Side-chain substitutions at the interface of a minibinder with L8

The target, L8, has the sequence: MKYIQTEQSVNIPENVTVAIKSRVVKVTGPRGTLTKNLKHIDVTFNKVTDRLIKVTVHNGDRKHVAALRTVKSLVDNMIIGVTKGFKYKMRYVYAHFPINVNVIEKDGASFIEIRNFLGDKKVRAVPVREGVSIEFSTAQKDEIVLSGNSVENVSQNAADLQQICRVRNKDIRKFLDGIYVSSKGVIDEEA

The starting design, a minibinder of 65 residues, has the sequence: GERERQEERFNEIFNEMLIEEFIDQEERKERRGEKVSQEQFKRDFRELQREYARRFEEFLRRWRQ

Modelled complex:
């Protein structure tokens, strides 16, 4: 339909500043600053006030309307990231060989080290992504916690862990040892 | 052969479905305030995995016909 000019609104909390220049979005809040380059997405940004941004699409197809919703979600998540933060929890699942997970430092970089996966002597290592903090739960056995301001970096780091424990051609009729997301939430619910 | 490769693709799809459903299941428990011990977490995963294994076996039986 030709009237498919649609818009989405992004509400900006008092403690957050959003700056937009040439579809580069910079969001600043109590936890820090996030920058996202959205030049590849054909939408129009209009900062109506310091508390309200409108995102508009003037093209009539479903791809552009979907892109509008994606952009709103990206900006909303940036706001959540710099206010509340993101926290993913993952638990280790194994039938026989307990999975050993540690954080090591090498040449100024942090890695998540996995040992004894399916009894394998091979050491698996996943880099800790930019802005992601790693903790191990004290009250919950076999649990690692990933947190940070960028949902993309936190979620991708969790996916890296799931992927590195992926056994090629594993049969669903056999137990699927691995490290899996058990919780997707925020760090500071009251922020 | 081709049949075996297709069955492996189906197995991978069912594995992905299992993992996605398990994550959703555990998220719902968290929203309800349910506390899940590690032993219960592992038990719940195994139960769902067995269910998906049964579904996969049934799917293969019908697909082979």
């Amino acid at each position: 339909m030709k009237y498919i000019q649609t818009e989405q609104s992004v509400n900006i909390p008092e403690n957050v500043t959003v700056a937009i220049k040439s579809r580069v979005v910079k969001v600043t809040g109590p936890r820090g600053t996030l920058t996202k380059n959205l030049k590849h997405i054909d939408v129009t940004f209009n900062k109506v006030t310091d508390r309200l941004i409108k995102v508009t699409v003037h093209n009539g197809d479903r791809k552009h309307v979907a892109a509008l919703r994606t952009v709103k979600s990206l900006v909303d998540n940036m706001i959540i990231g710099v206010t509340k933060g993101f926290k993913y929890k993952m638990r280790y699942v194994y039938a026989h060989f307990p999975i050993n997970v540690n954080v090591i430092e090498k040449d100024g970089a942090s890695f998540i080290e996995i040992r004894n996966f399916l009894g394998d002597k091979k050491v698996r290592a996943v880099p800790v992504r930019e802005g992601v903090s790693i903790e191990f739960s004290t009250a919950q056995k076999d649990e690692i916690v990933l947190s940070g301001n960028s949902v993309e970096n936190v979620s991708q780091n969790a996916a890296d862990l799931q992927q590195i424990c992926r056994v090629r051609n594993k049969d669903i009729r056999k137990f699927l040892d691995g490290i899996y997301v058990s919780s997707k939430g925020v760090i500071d619910e009251e922020a | 052969g081709e049949r075996e490769r297709q069955e492996e693709r189906f197995n991978e799809i069912f594995n992905e479905m299992l993992i996605e459903e398990f994550i959703d299941q555990e998220e719902r428990k968290e929203r309800r305030g349910e506390k899940v011990s590690q032993e219960q977490f592992k038990r719940d995963f195994r139960e769902l995995q067995r269910e998906y294994a049964r579904r996969f076996e049934e799917f293969l039986r019908r697909w082979r016909q």

The site on L8 combines strand residues R91 to V93 and Y180 to K184 with a loop that includes K170 to L176. The binder meets it with two helices and their connecting loop, pairing hydrophobic packing with hydrogen bonds to the target backbone. Below, residues numbered up to 65 belong to the binder, and all higher numbers belong to L8.

All structures and binding outcomes here are computed predictions, with no affinity measurement behind them. Each mutant is made from, and compared with, the template: the best design so far, initially the starting design.

1. Q38H weakens the modelled interaction. Q38, at the start of helix 2, hydrogen-bonds to the backbone of target Y92. A rigid imidazole may be unable to reproduce the geometry of that amide, although the mutant cannot be placed reliably enough to tell.

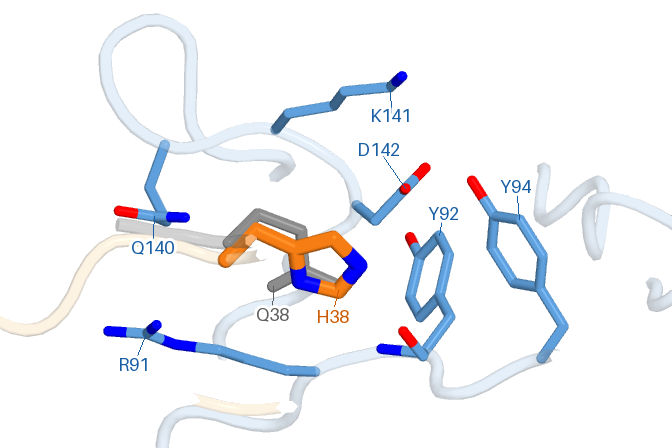
Q38H beside target R91, Y92 and D142, with the old side chain in gray, the new one in orange and target residues in blue. These views use one predicted model apiece and draw its polar contacts as dashes; the text goes by what most predictions agree on, which may be fewer bonds.

2. With Q38N, the modelled interaction gets weaker. Asparagine keeps the amide but is one methylene shorter, which suggests that reach matters for the bond to Y92. The mutant's own contacts are uncertain.

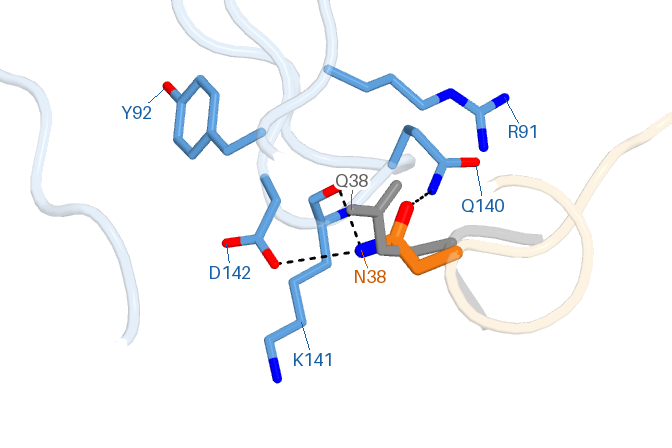
Q38N with target R91, Y92 and Q140 to D142.

3. F41W gives a weaker modelled interaction. F41, in helix 2, rests against the target strands at R91, V93 and S182. The larger indole may fit this surface poorly, but there is no dependable model of the mutant complex to confirm it.

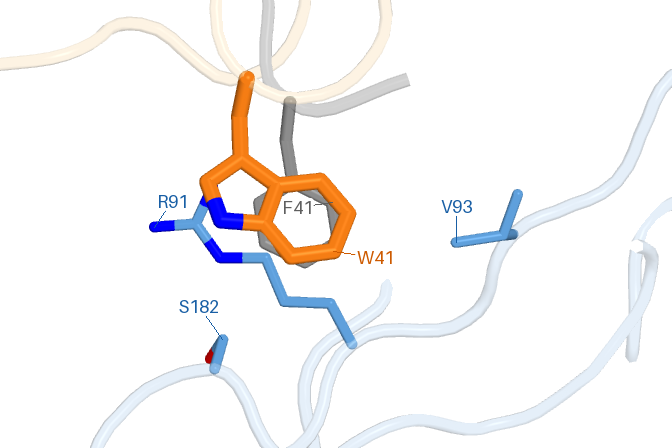
F41W among target R91, V93 and S182.

4. The triple substitution N11D/L18F/F41M weakens the predicted interaction and leaves the binding mode unresolved. In helix 1 of the template, N11 hydrogen-bonds to the backbone of target K170 and I172, and L18 lies against I172. Aspartate lacks the amide's donor group, phenylalanine adds bulk at 18, and methionine removes the ring at 41; any of these could contribute.

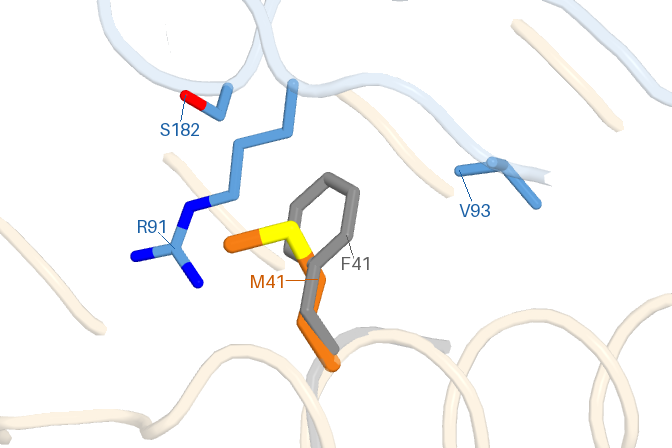
F41M, with the mutant superimposed on the template's pose, near target R91, V93 and S182.

5. Q38K makes the modelled interaction weaker. Lysine has ample length, but its flexible, charged tip is plausibly a poor replacement for the amide that binds the Y92 backbone. No trustworthy placement emerges, and the starting design remains the template.

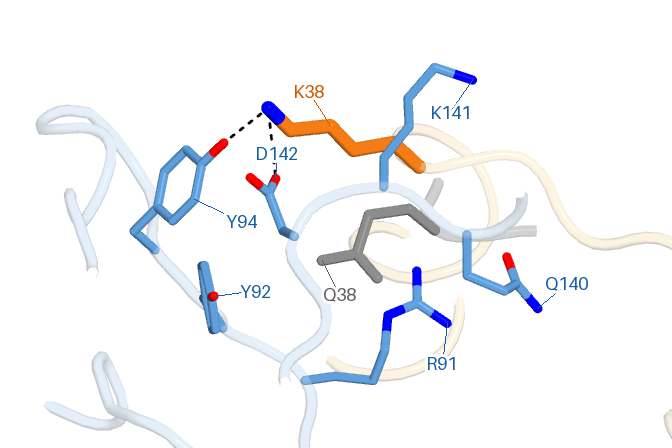
Q38K alongside target R91, Y92, Y94 and D142.

6. N15I makes the modelled interaction much stronger. N15, in helix 1, hydrogen-bonds to the backbone of target K170 and touches I172. Isoleucine gives up that bond and packs against K170, I172 and L176, so nonpolar contact with this loop appears to be worth more than the polar link. This mutant becomes the template.

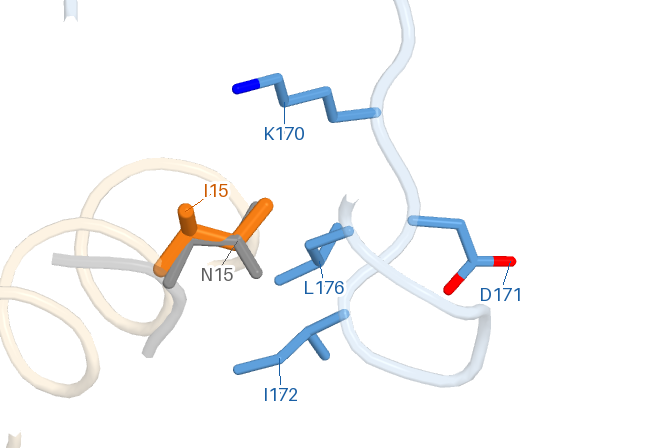
N15I facing target K170, D171, I172 and L176.

7. With E27V, the modelled interaction becomes much weaker. E27, late in helix 1, lies against target K184, and valine removes both length and a complementary charge. That loss may matter in this template, but the mutant's position on L8 is too uncertain to establish a cause.

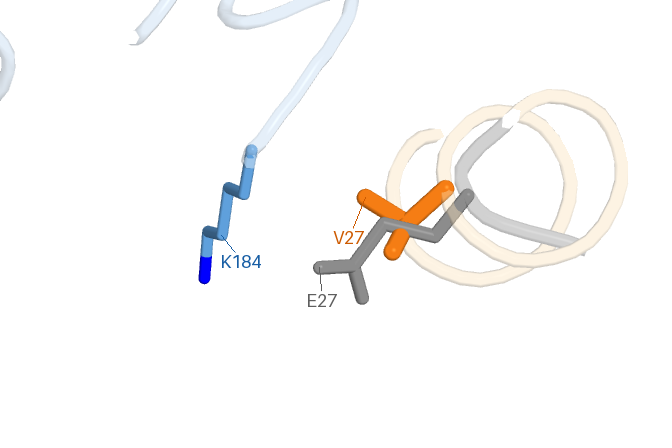
E27V and target K184, with the mutant overlaid on the template's pose.

8. L18M/I23N/F45M strengthens the modelled interaction. In helix 1, position 18 goes from grazing target I172 and L176 to having no consistent partner, and N23 only brushes Q162 and V181, whereas I23 packs against V181. In helix 2, M45 keeps the contacts of F45 with L176 and Y180. Elsewhere, E30 and Q49 gain hydrogen bonds to the backbone of K184 and R173, respectively, and F41 reaches Y180, while I15 loses L176 and R46 loses F175. The gain may reflect a resettling of the interface and cannot be assigned to one substitution. All three are carried forward.

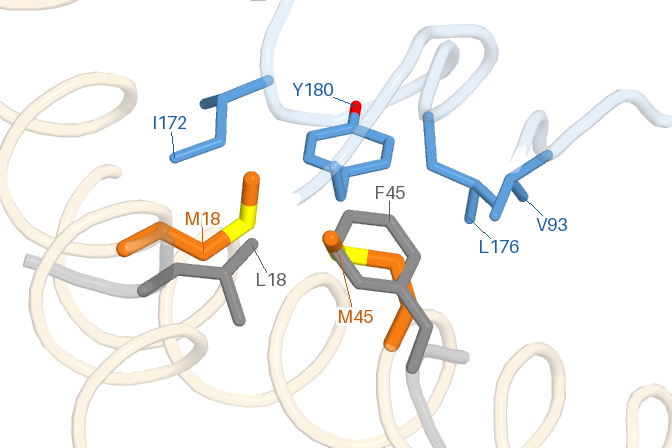
F45M and L18M with target V93, I172, L176 and Y180.

9. The mutant Q38M/Y52F/A53M has a much weaker modelled interaction. All three positions lie in helix 2. M38 contacts target R91, Q140 and D142 but lacks the bond to Y92; F52, like Y52, scarcely meets I172; and M53 adds I172 to the existing R173 contact. M45 and Q49 also gain contacts, while F41 loses its packing with Y180 and E57 with R173. The missing bond at 38 is a likely contributor, given the earlier single mutants, but is not isolated here.

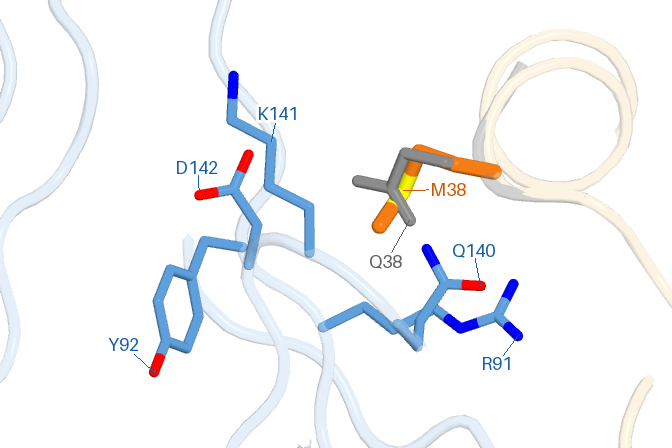
Q38M near target R91, Y92, Q140 and D142.

10. Q38R greatly weakens the predicted interaction. Arginine leans on target K141 and forms a salt bridge with D142, in place of the hydrogen bond to the Y92 backbone. A new charge pair apparently does not compensate for a well-placed neutral amide.

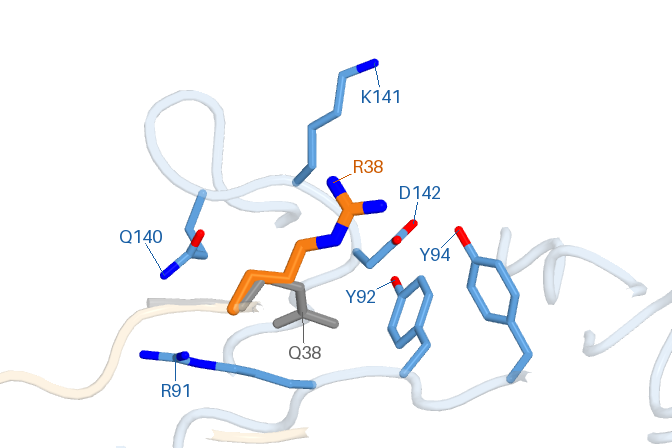
Q38R beside target Y92, K141 and D142.

11. For E26V/S37D/Q38W, the modelled interaction is much weaker. In the template, E26 in helix 1 skims target V181, loop residue S37 bonds through its backbone to R91, and Q38 bonds to Y92. A bulky indole at 38 could disturb both neighbouring bonds, but without a reliable mutant structure or separate substitutions this remains conjecture.

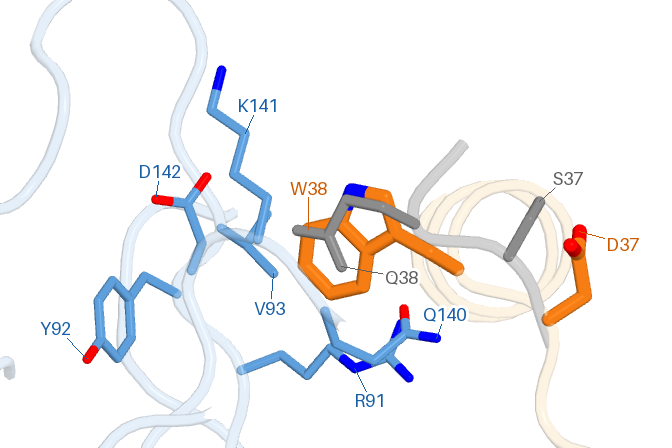
Q38W and S37D with target R91 to V93 and Q140 to D142.

12. I19Q leaves the modelled interaction weaker. Both side chains at this helix 1 position pack against target Y180, so the contacts alone do not explain the result. A branched hydrocarbon may simply suit the aromatic ring better than a polar amide does.

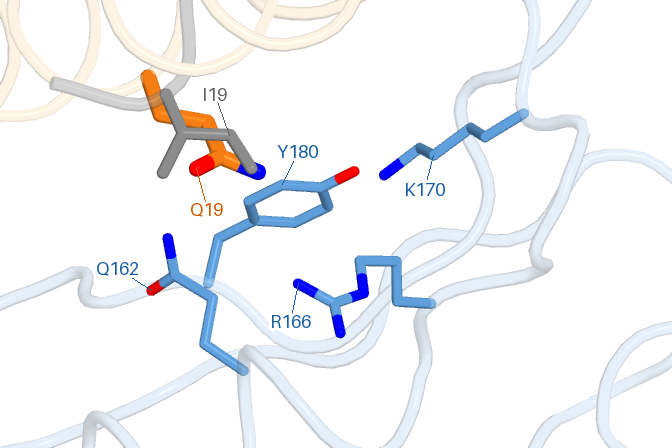
I19Q among target Q162, R166, K170 and Y180.

13. E26Q yields a stronger modelled interaction. Glutamine, like glutamate, makes only marginal contact with target V181, while elsewhere I19 gains packing against R166. Removing a negative charge at the interface edge may help helix 1 settle, though the local contacts offer no clear reason. The substitution joins the template.

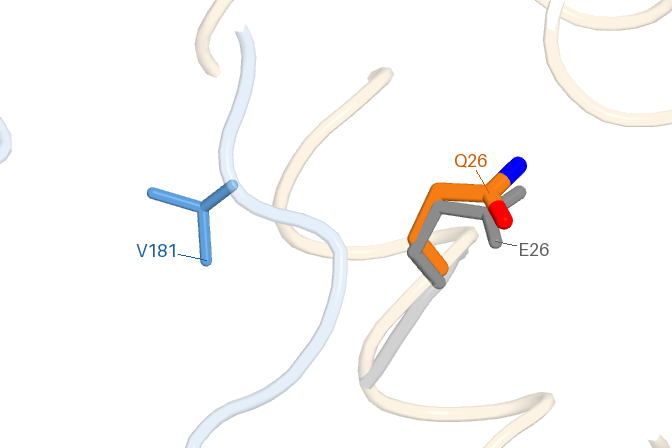
E26Q next to target V181.

14. The modelled interaction weakens with Q49E. Q49, in helix 2, hydrogen-bonds to the backbone of target I172 and R173 and lies against F175, whereas E49 only packs against R173. N11 and M18 also lose packing with I172, and I15 with K170. Glutamate has nearly the same shape but cannot donate to backbone carbonyls, which probably loosens the hold on this loop.

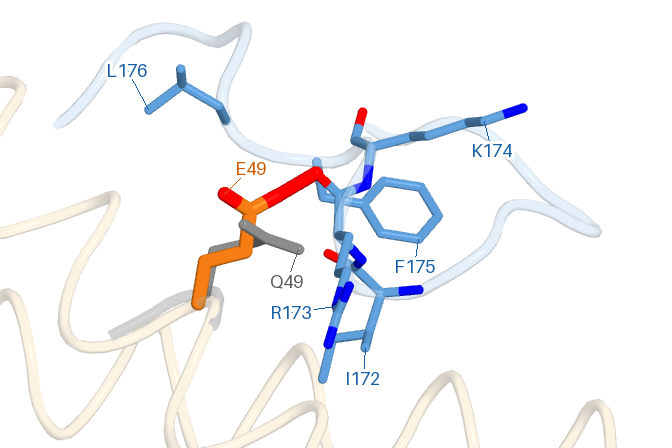
Q49E at the target loop from I172 to L176.

15. E27V, made in the current template, strengthens the modelled interaction. Valine exchanges a salt bridge with target K184 for packing against S183 and K184. N23 now hydrogen-bonds to Q162 and the V181 backbone and packs against V181, while I15, M18 and I19 lose contact with K170, I172 and R166, respectively. The contrast with mutant 7 shows a dependence on background: plausibly, valine helps when asparagine at 23 is available to make these bonds, although positions 18, 26 and 45 also differ. V27 is retained.

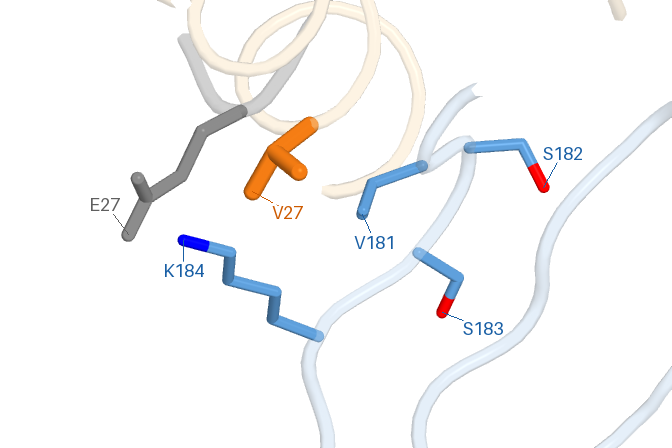
E27V along the target strand from V181 to K184.

16. M18Q/N23D/K42Q produces a weaker modelled interaction. Q18 loses the methionine's contact with target F175 and only grazes I172. D23 stays against V181 but forms neither of the asparagine's hydrogen bonds, and Q42, in helix 2, preserves the lysine's contact with V93. Packing also disappears between V27 and S183, M45 and F175, and F56 and R173. Losing the amide at 23 and losing hydrophobic cover at 18 are both credible causes, which this mutant cannot separate.

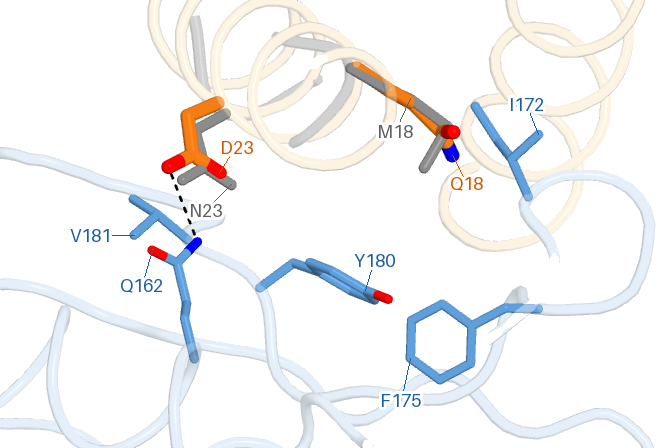
N23D and M18Q with target Q162, I172, F175 and V181.

17. I19Y makes the modelled interaction much weaker. I19 packs against target F175 and Y180; tyrosine keeps Y180 but meets Q162 instead of F175. Although M18 regains I172, the side chains of I15, M18 and M45 all lose F175, suggesting that the large ring disrupts the hydrophobic cluster around that residue. The template is unchanged.

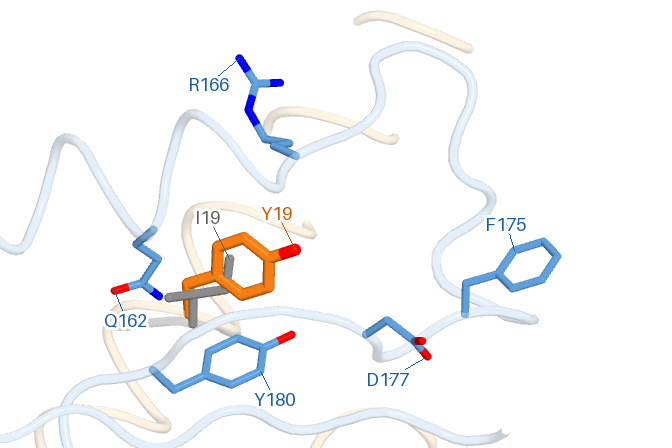
I19Y amid target Q162, R166, F175 and Y180.

The best design overall is mutant 15, which carries N15I/L18M/I23N/E26Q/E27V/F45M. Its modelled interaction is much stronger than that of the starting design, and its interface is predicted with confidence.

Its sequence is: GERERQEERFNEIFIEMMIEEFNDQQVRKERRGEKVSQEQFKRDMRELQREYARRFEEFLRRWRQ

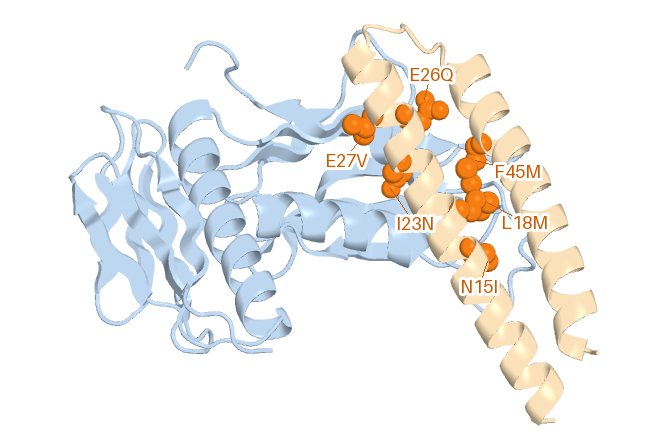
The final complex, with L8 in pale blue, the binder in pale orange and the side chains that differ from the start as orange spheres.

Against L8, the predictions favor a hydrophobic centre bordered by neutral amides that bind the target backbone. Isoleucine suits positions 15 and 19, which together with M18 and M45 cover target I172, F175, L176 and Y180, although the methionines are supported only as part of a combined substitution. Phenylalanine at 41 extends this packing across R91, V93 and S182. Among the amides, the evidence is clearest for glutamine at 38, bonded to Y92, and at 49, bonded to I172 and R173. Asparagines at 11 and 23 play similar roles, but are varied only alongside other positions. At the edge, the predictions prefer glutamine to glutamate at 26, and valine at 27 only in the later background containing N23.

They disfavor larger aromatics at 19 and 41, a polar side chain at 19, and acids in place of backbone-binding amides, most clearly at 49. Every replacement tried for Q38, alone or in combination, gives weaker predicted binding, even one that supplies a new salt bridge.